# Mutations in a nanobody designed against a Colwellia response regulator receiver protein

The target was a response regulator receiver protein from *Colwellia*.

Target sequence: MIKVMLVDDSPVILSVIESIIRTEVKHDIELLPFLDPSLAKEKFLNISPDFVITDIDMPNVSGFELIEYIKSVASIPILAMSGSSFDDNCTDTILHCSTLYGADHKILKSELSEKFSELVTEIITTL

Starting nanobody, numbered sequentially along the chain: DVQLQASGGGSVQAGGSLRLSCVASQNLSPKTILGWYRQVPGSQRERVALIHQDDPRYAGSVEGRFTISRDNAKNSIYLQMNNLKPEDSAVYYCRAFGPRNYWGQGTQVTVSS

The predicted pose of the binder on its target:
């Protein structure tokens, strides 16, 4: 059982990712979704996830704060995601900066349906 | 904590120009993304421009008309707004986007036709 912490302030994105994992990812995953990154940060040590997927541009606690915290207390892969269904020129900057804070992988939200399941499977097989 | 103070808003006729300023109360990490956002009543706040170090990025609706810049010596970022249109009318907010999110108080821009 692989524990995956998923953080995004959009319920729609959480539902999309849950569906992709359920239908396209073969591994046995316990998905732990969080709408509130502050709660995710608070619960992190108790949950001890194997893998974290987090949005970056969130209004209170940013994904940068969450990535920086997780990397200070654990050595697990972090997949950063950013963007909306209407990508703008700013998304590349945000995703690039996530790697400066310690994200190991990145994906655009516009790419979830095409690339997410393969990327997640690759990350899991290398744990 | 960091405080951001935005200023420079006002009323202008279409085709005019305004320059917004935002001053941070202390130095910010080089990793911090600085930016301008805008909001009209009843809508979500939208990105207008971001700058990370010396690399600016723009929303498509403002590209070629707006210029974001920074002055590290003054802990300031600027938004030069040229060829303003009525649809640019909004409250403009500056943001320091790093591990912690800091938002300035808004400054109103009103463009009349």
């Amino acid at each position: 059982m692989i524990k995956v912490m998923l953080v995004d302030d959009s319920p729609v994105i959480l539902s999309v990712i849950e569906s992709i994992i359920r239908t396209e990812v073969k591994h046995d995953i316990e998905l732990l979704p969080f709408l509130d990154p502050s709660l995710a940060k608070e619960k992190f040590l108790n949950i001890s996830p194997d893998f974290v997927i987090t949005d970056i541009d969130m209004p209170n606690v940013s994904g940068f704060e969450l990535i920086e915290y997780i990397k200070s207390v654990a050595s697990i892969p972090i997949l950063a995601m950013s963007g909306s269904s209407f990508d703008d020129n700013c998304t590349d900057t945000i995703l690039h900066c996530s790697t400066l804070y310690g994200a190991d992988h990145k994906i655009l939200k516009s790419e979830l349906s095409e690339k997410f399941s393969e990327l997640v499977t690759e990350i899991i097989t290398t744990l | 904590d960091v405080q951001l103070q935005a200023s420079g808003g006002g009323s202008v006729q279409a085709g005019g120009s305004l320059r917004l300023s935002c001053v941070a109360s202390q130095n910010l990490s080089p990793k911090t993304i600085l930016g301008w956002y805008r909001q009209v009543p009843g809508s979500q706040r939208e990105r207008v421009a971001l700058i990370h170090q010396d690399d600016p990025r723009y929303a498509g609706s403002v590209e070629g008309r707006f210029t974001i810049s920074r002055d590290n010596a003054k802990n300031s970022i600027y938004l030069q707004m040229n060829n303003l249109k009525p649809e640019d009318s909004a409250v403009y907010y500056c943001r320091a986007f790093g591990p912690r999110n800091y938002w300035g108080q808004g400054t109103q821009v009103t463009v009349s036709s």

All structures and changes in binding described here were computed predictions rather than measurements.

## Lys31→Arg

Lys31, in the binder's CDR1, hydrogen-bonded to the backbone of target Leu100 and lay against target Tyr101. With Lys31→Arg in place, predicted binding was weaker than for the starting design. Arginine stayed against Tyr101 and bonded to it through the binder's backbone, but the Leu100 bond disappeared. Despite gains in the framework, CDR3 lost contacts with target Ile56, Asp57 and Ser62, suggesting that the bulkier side chain shifted the binder.

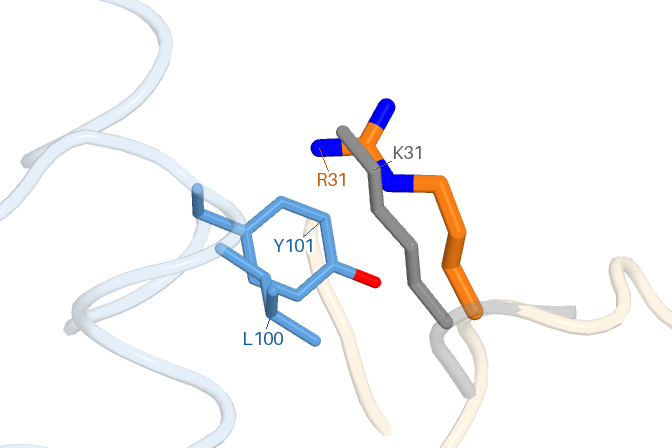
Lys31→Arg beside target Leu100 and Tyr101, with the old side chain in gray, the new one in orange and target residues in blue. Only one of the repeated predictions is pictured each time, with dashes for its possible hydrogen bonds; a bond that most other predictions lack is treated as absent in the text.

## Phe97→Leu

Phe97, in the binder's CDR3, rested against target Ile56, Asp57, Ser62, Phe64 and Ile94. In the model, Phe97→Leu appeared to leave the binder worse at binding. Leucine reached only Phe64, and the binder's Pro99 lost its hold on target Ser62 and Glu65. A broad aromatic ring probably filled this site in a way that a smaller aliphatic group could not.

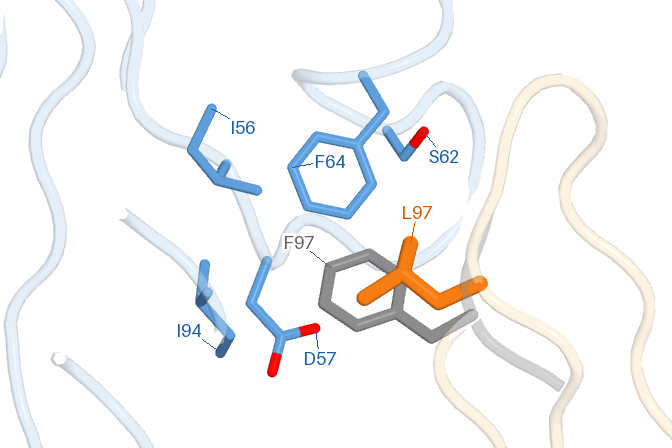
Phe97→Leu among target Ile56, Asp57, Ser62, Phe64 and Ile94.

## Arg95→Val

The binder's Arg95, also in CDR3, formed a salt bridge with target Asp57. After Arg95→Val, predicted affinity was greatly diminished, and the binder could not be placed reliably. Valine is short and uncharged, so the loss of the ion pair was the likely cause.

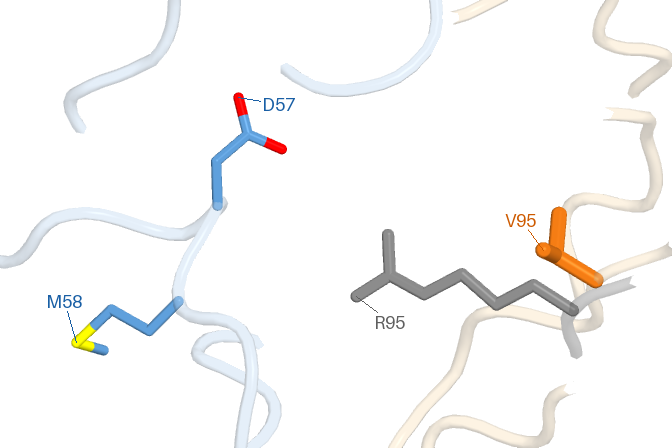
Arg95→Val near target Asp57 and Met58.

## Gly98→Leu

The backbone of the binder's Gly98, in CDR3, hydrogen-bonded to target Ser62. Gly98→Leu produced far looser predicted binding than the starting design, with no dependable binding geometry. Glycine permits close approach and unusual backbone angles, and a large side chain may have prevented either.

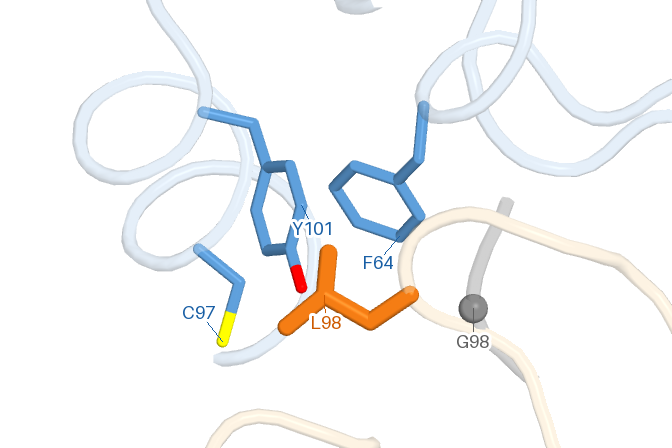
Gly98→Leu near target Phe64, Cys97 and Tyr101.

## Thr32→Ala

Thr32, in the binder's CDR1, only grazed target Tyr101. The Thr32→Ala variant was predicted to bind far worse, and its position on the target was uncertain. So faint a contact did not explain the loss; the branched threonine may instead have supported the shape of the loop.

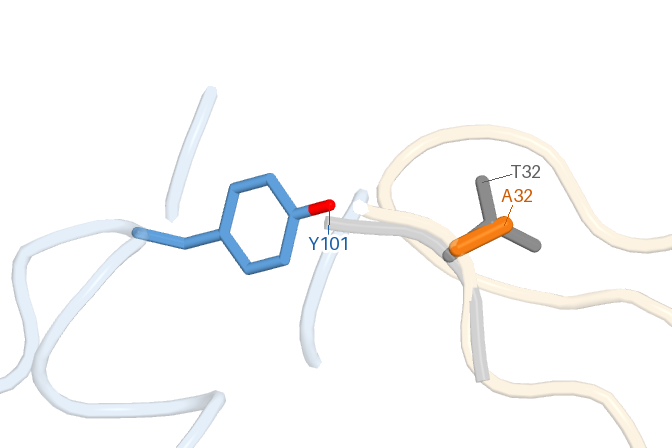
Thr32→Ala beside target Tyr101.

## Ala59→Val

Ala59, in the binder's CDR2, had no consistent contact with the target. Ala59→Val was followed by an enhancement of predicted binding and was carried forward. Valine just reached target Cys90. Its added nonpolar bulk may have filled space at the edge of the interface or steadied CDR2, although the contact alone was a thin explanation.

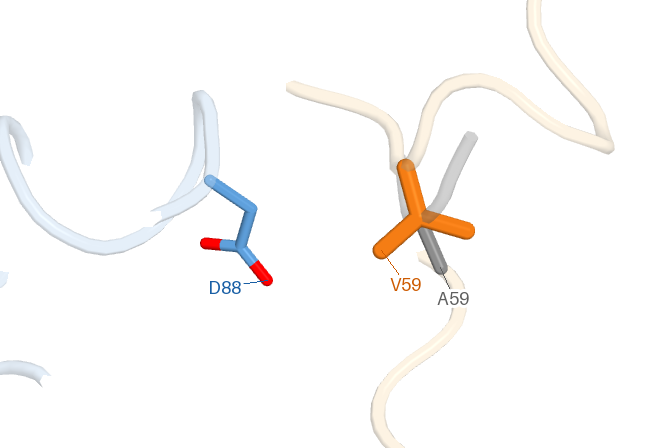
Ala59→Val near target Asp88.

## His52→Phe

His52, in the binder's CDR2, lay against target Cys97. With His52→Phe in place, modelled binding was weaker than for the best design so far. Phenylalanine additionally reached target Thr93 and Leu100, but the binder's Pro99 exchanged its contacts with target Ser62 and Glu65 for one with Glu68. In this background, wider local packing may have come at the expense of CDR3.

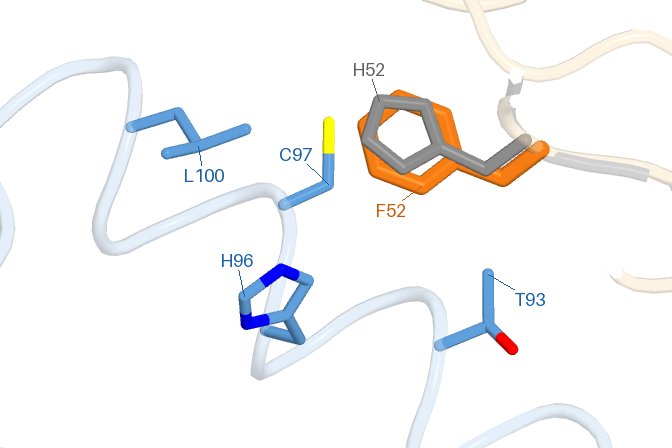
His52→Phe beside target Thr93, His96, Cys97 and Leu100.

## Leu50→Ile

The binder's Leu50, in CDR2, touched Cys90 and Ile94 on a target helix. In the model, Leu50→Ile appeared to leave the binder better at binding, and it was retained alongside Val59. Isoleucine met Cys90 and Thr93, while the binder's Ile33 gave up its own contact with Thr93. Size and hydrophobicity were essentially unchanged, so branching nearer the backbone probably fitted the helix better.

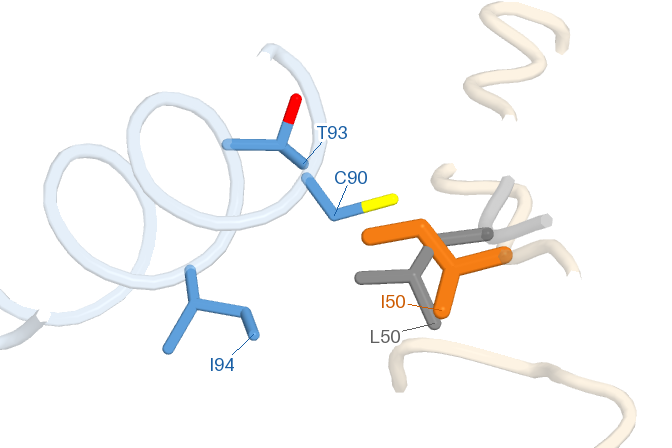
Leu50→Ile against target Cys90, Thr93 and Ile94.

## Gly98→His/Asn101→His

In the binder's CDR3, Gly98 bonded through its backbone to target Ser62, and Asn101 bonded to the backbone of target Met58. Predicted affinity for Gly98→His/Asn101→His fell far below that of the best design so far, and no credible complex emerged. The mutations could not be separated, but the result agreed with Gly98→Leu in suggesting little tolerance for bulk at position 98.

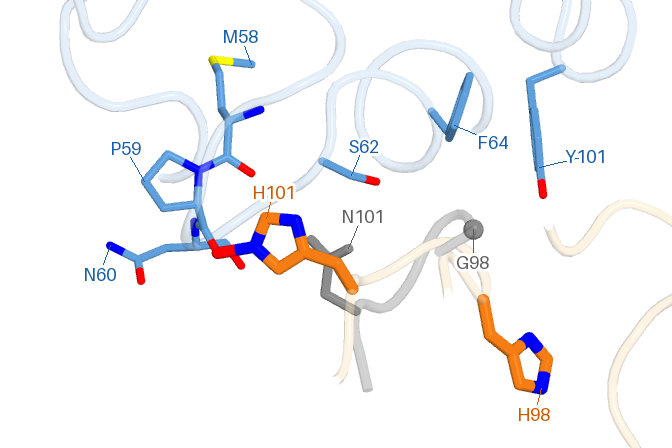
Gly98→His/Asn101→His near target Met58, Asn60, Ser62, Phe64 and Tyr101.

## Arg95→Ser

Arg95→Ser replaced the binder residue that paired with target Asp57. It produced much looser predicted binding than the best design so far. Serine made no lasting contact, and the binder's Phe97 came away from target Ile56, Asp57 and Phe64. A small polar group thus served no better than valine, and the salt bridge probably helped to seat the nearby aromatic ring.

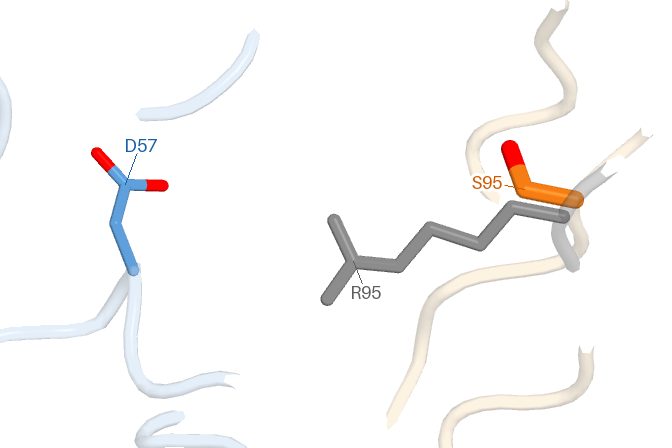
Arg95→Ser opposite target Asp57.

## Ile50→Leu/Asn101→Asp

The binder's Ile50 lay against target Cys90 and Thr93, and its Asn101 bonded to the backbone of target Met58. The Ile50→Leu/Asn101→Asp variant was predicted to bind about as well as the best design so far and was not adopted. Leucine returned to Cys90 and Ile94, aspartate found no stable partner, and the binder's framework Arg47 lost its salt bridge with target Asp57. Since isoleucine had earlier outperformed leucine, aspartate may have offset the reversion, but it was not tested alone.

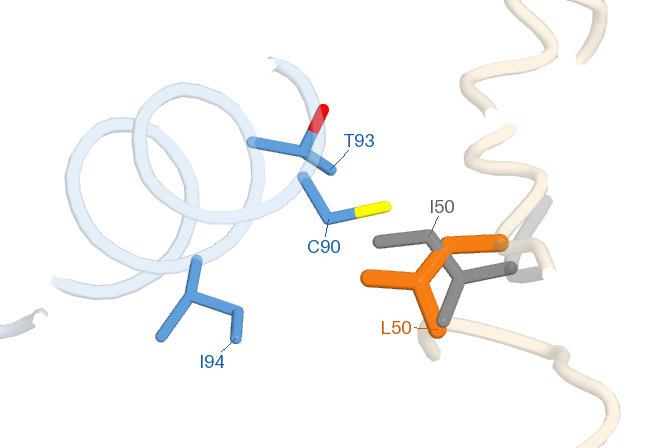
Ile50→Leu against target Cys90, Thr93 and Ile94.

## Arg95→Lys

Arg95→Lys again altered the binder's salt-bridge partner for target Asp57. The mutation had no net effect on predicted binding, and arginine was kept. Lysine preserved the salt bridge. Set beside valine and serine, this suggested that the site required a positive charge on a long side chain, rather than arginine specifically.

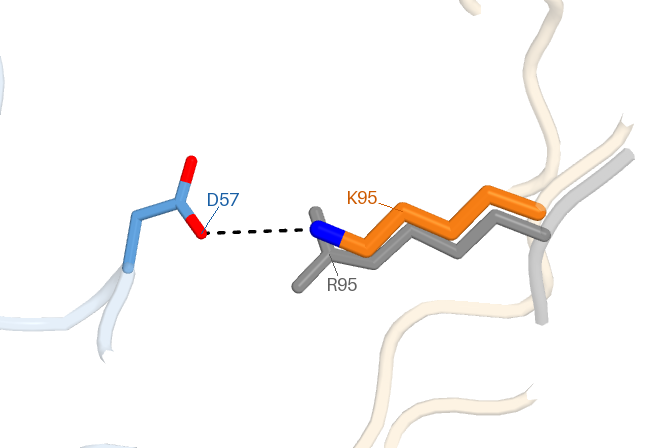
Arg95→Lys opposite target Asp57.

## Leu28→Phe/Asn101→Asp

Leu28, in the binder's CDR1, made no regular contact with the target, whereas its Asn101 bonded to the backbone of target Met58. With Leu28→Phe/Asn101→Asp in place, predicted binding was stronger than for the best design so far, and both mutations were carried forward. Phe28 also stayed clear of the target. Asp101 lay near the like-charged target Asp57, which lost its salt bridge with the binder's Arg47. These contacts did not explain the gain, and neither mutation could be credited individually.

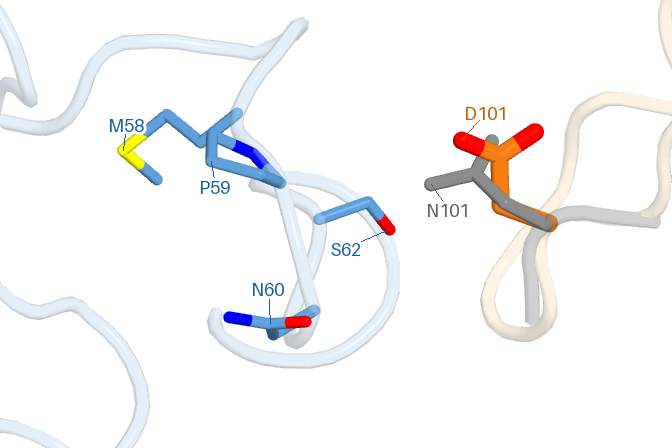
Asn101→Asp near target Met58, Pro59, Asn60 and Ser62.

## Thr32→Ile

The binder's Thr32 still made only a glancing contact with target Tyr101. In the model, Thr32→Ile appeared to leave the binder no better or worse at binding, and it was not retained. Isoleucine brushed Tyr101 just as lightly. Both residues branch at the β-carbon, unlike alanine, so shape probably mattered more here than the hydroxyl group.

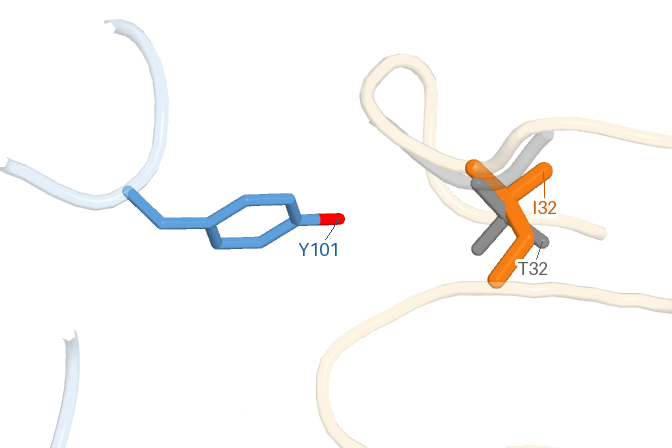
Thr32→Ile beside target Tyr101.

## Val59→Gly

The binder's Val59 lightly touched target Cys90. After Val59→Gly, predicted affinity was diminished relative to the best design so far. The Cys90 contact vanished, as did a hydrogen bond from the binder's Arg57 to the backbone of target Asn89. Valine had now surpassed both smaller residues, consistent with its bulk helping to hold this part of CDR2 in position.

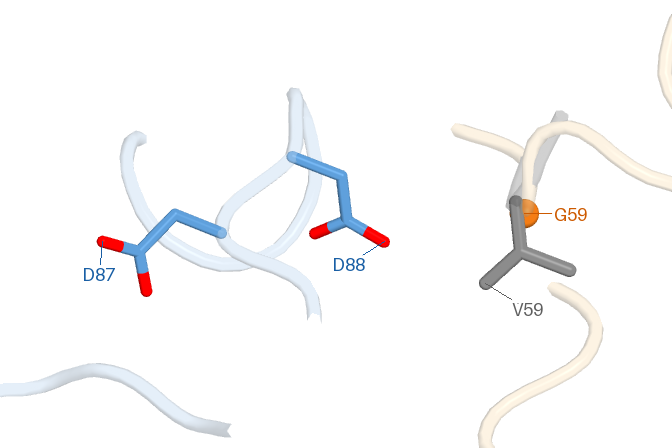
Val59→Gly near target Asp87 and Asp88.

## Thr32→Ile/His52→Phe

The binder's Thr32 skimmed target Tyr101, and its His52 rested on target Cys97. Thr32→Ile/His52→Phe produced predicted binding roughly equivalent to that of the best design so far and was set aside. Ile32 remained marginal, while Phe52 again spanned target Thr93, Cys97 and Leu100, this time without costing Pro99 any contacts. Either Ile32 or the intervening mutations may have accommodated the ring, but the extra packing still brought no gain.

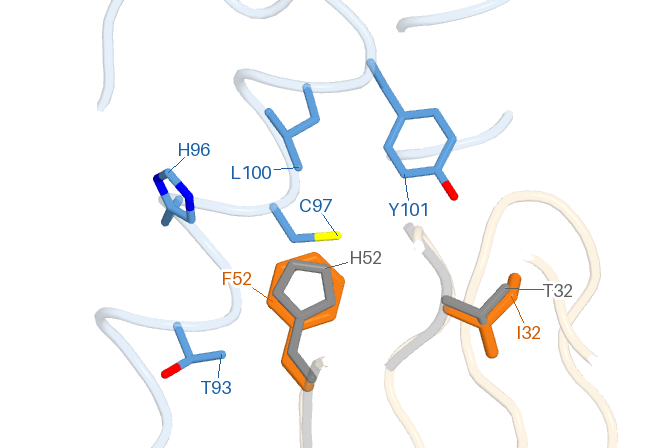
Thr32→Ile/His52→Phe near target Thr93, His96, Cys97, Leu100 and Tyr101.

## Ile50→Trp

The binder's Ile50 sat against target Cys90 and Thr93. For the Ile50→Trp variant, the interface was predicted to bind far worse. Tryptophan nevertheless touched target Asn89, Cys90 and Thr93 and hydrogen-bonded to Thr93, which the binder's Ile33 and His52 also reached. The added contacts did not account for the decline; the indole may have been too large for a space suited to leucine or isoleucine.

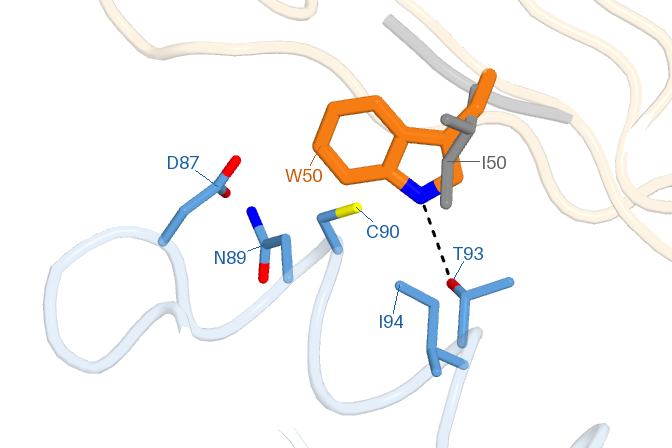
Ile50→Trp beside target Asp87, Asn89, Cys90, Thr93 and Ile94.

## Arg95→Asn/Phe97→Tyr

The binder's Arg95 paired with target Asp57, and its Phe97 lay against target Ile56, Asp57, Ser62 and Phe64. Arg95→Asn/Phe97→Tyr was followed by a severe impairment of predicted binding, leaving the arrangement of the complex unresolved. Removing the positive charge could have sufficed, as with valine and serine, so the effect of tyrosine remained unknown.

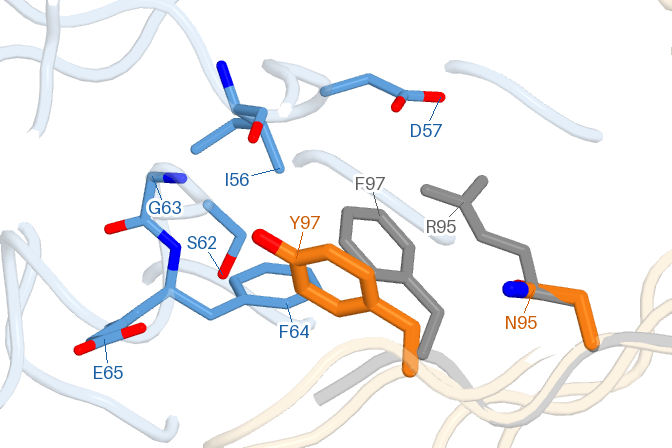
Arg95→Asn/Phe97→Tyr laid onto the earlier design's pose, near target Ile56, Asp57, Ser62 and Phe64.

## The final design

The best design overall carried Leu28→Phe/Leu50→Ile/Ala59→Val/Asn101→Asp. Its interface was modelled with confidence, and it was predicted to bind far better than the starting nanobody.

Final sequence: DVQLQASGGGSVQAGGSLRLSCVASQNFSPKTILGWYRQVPGSQRERVAIIHQDDPRYVGSVEGRFTISRDNAKNSIYLQMNNLKPEDSAVYYCRAFGPRDYWGQGTQVTVSS

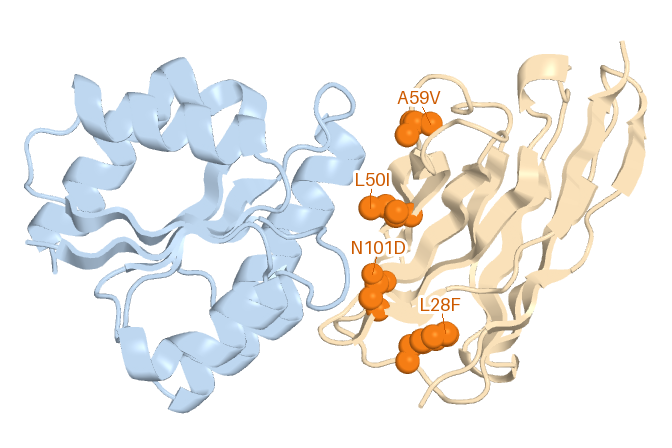
The final complex, with the target in pale blue, the binder in pale orange and the side chains that differ from the start as orange spheres.

## What the predictions favored

The predictions favored a CDR3 anchored on the target surface from Ile56 to Phe64. This called for arginine or lysine at binder position 95 to pair with target Asp57, phenylalanine at 97 to cover target Ile56, Ser62 and Phe64, and glycine at 98, whose backbone joined that of Pro99 in bonding to target Ser62.

Along the target helix from Asn89 to Tyr101, the predictions favored moderately sized side chains: isoleucine at binder position 50, valine at 59, lysine at 31 and a β-branched residue at 32. Histidine sufficed at 52. The binder's Ile33, Arg47 and Arg57 also contacted this helix but were never varied, and Phe28 and Asp101 were supported only as a pair.

The changes to avoid in the binder were neutralizing position 95, adding bulk at 98, shrinking 32, 59 or 97, and placing arginine at 31 or tryptophan at 50. Additional contacts did not in themselves improve predicted binding.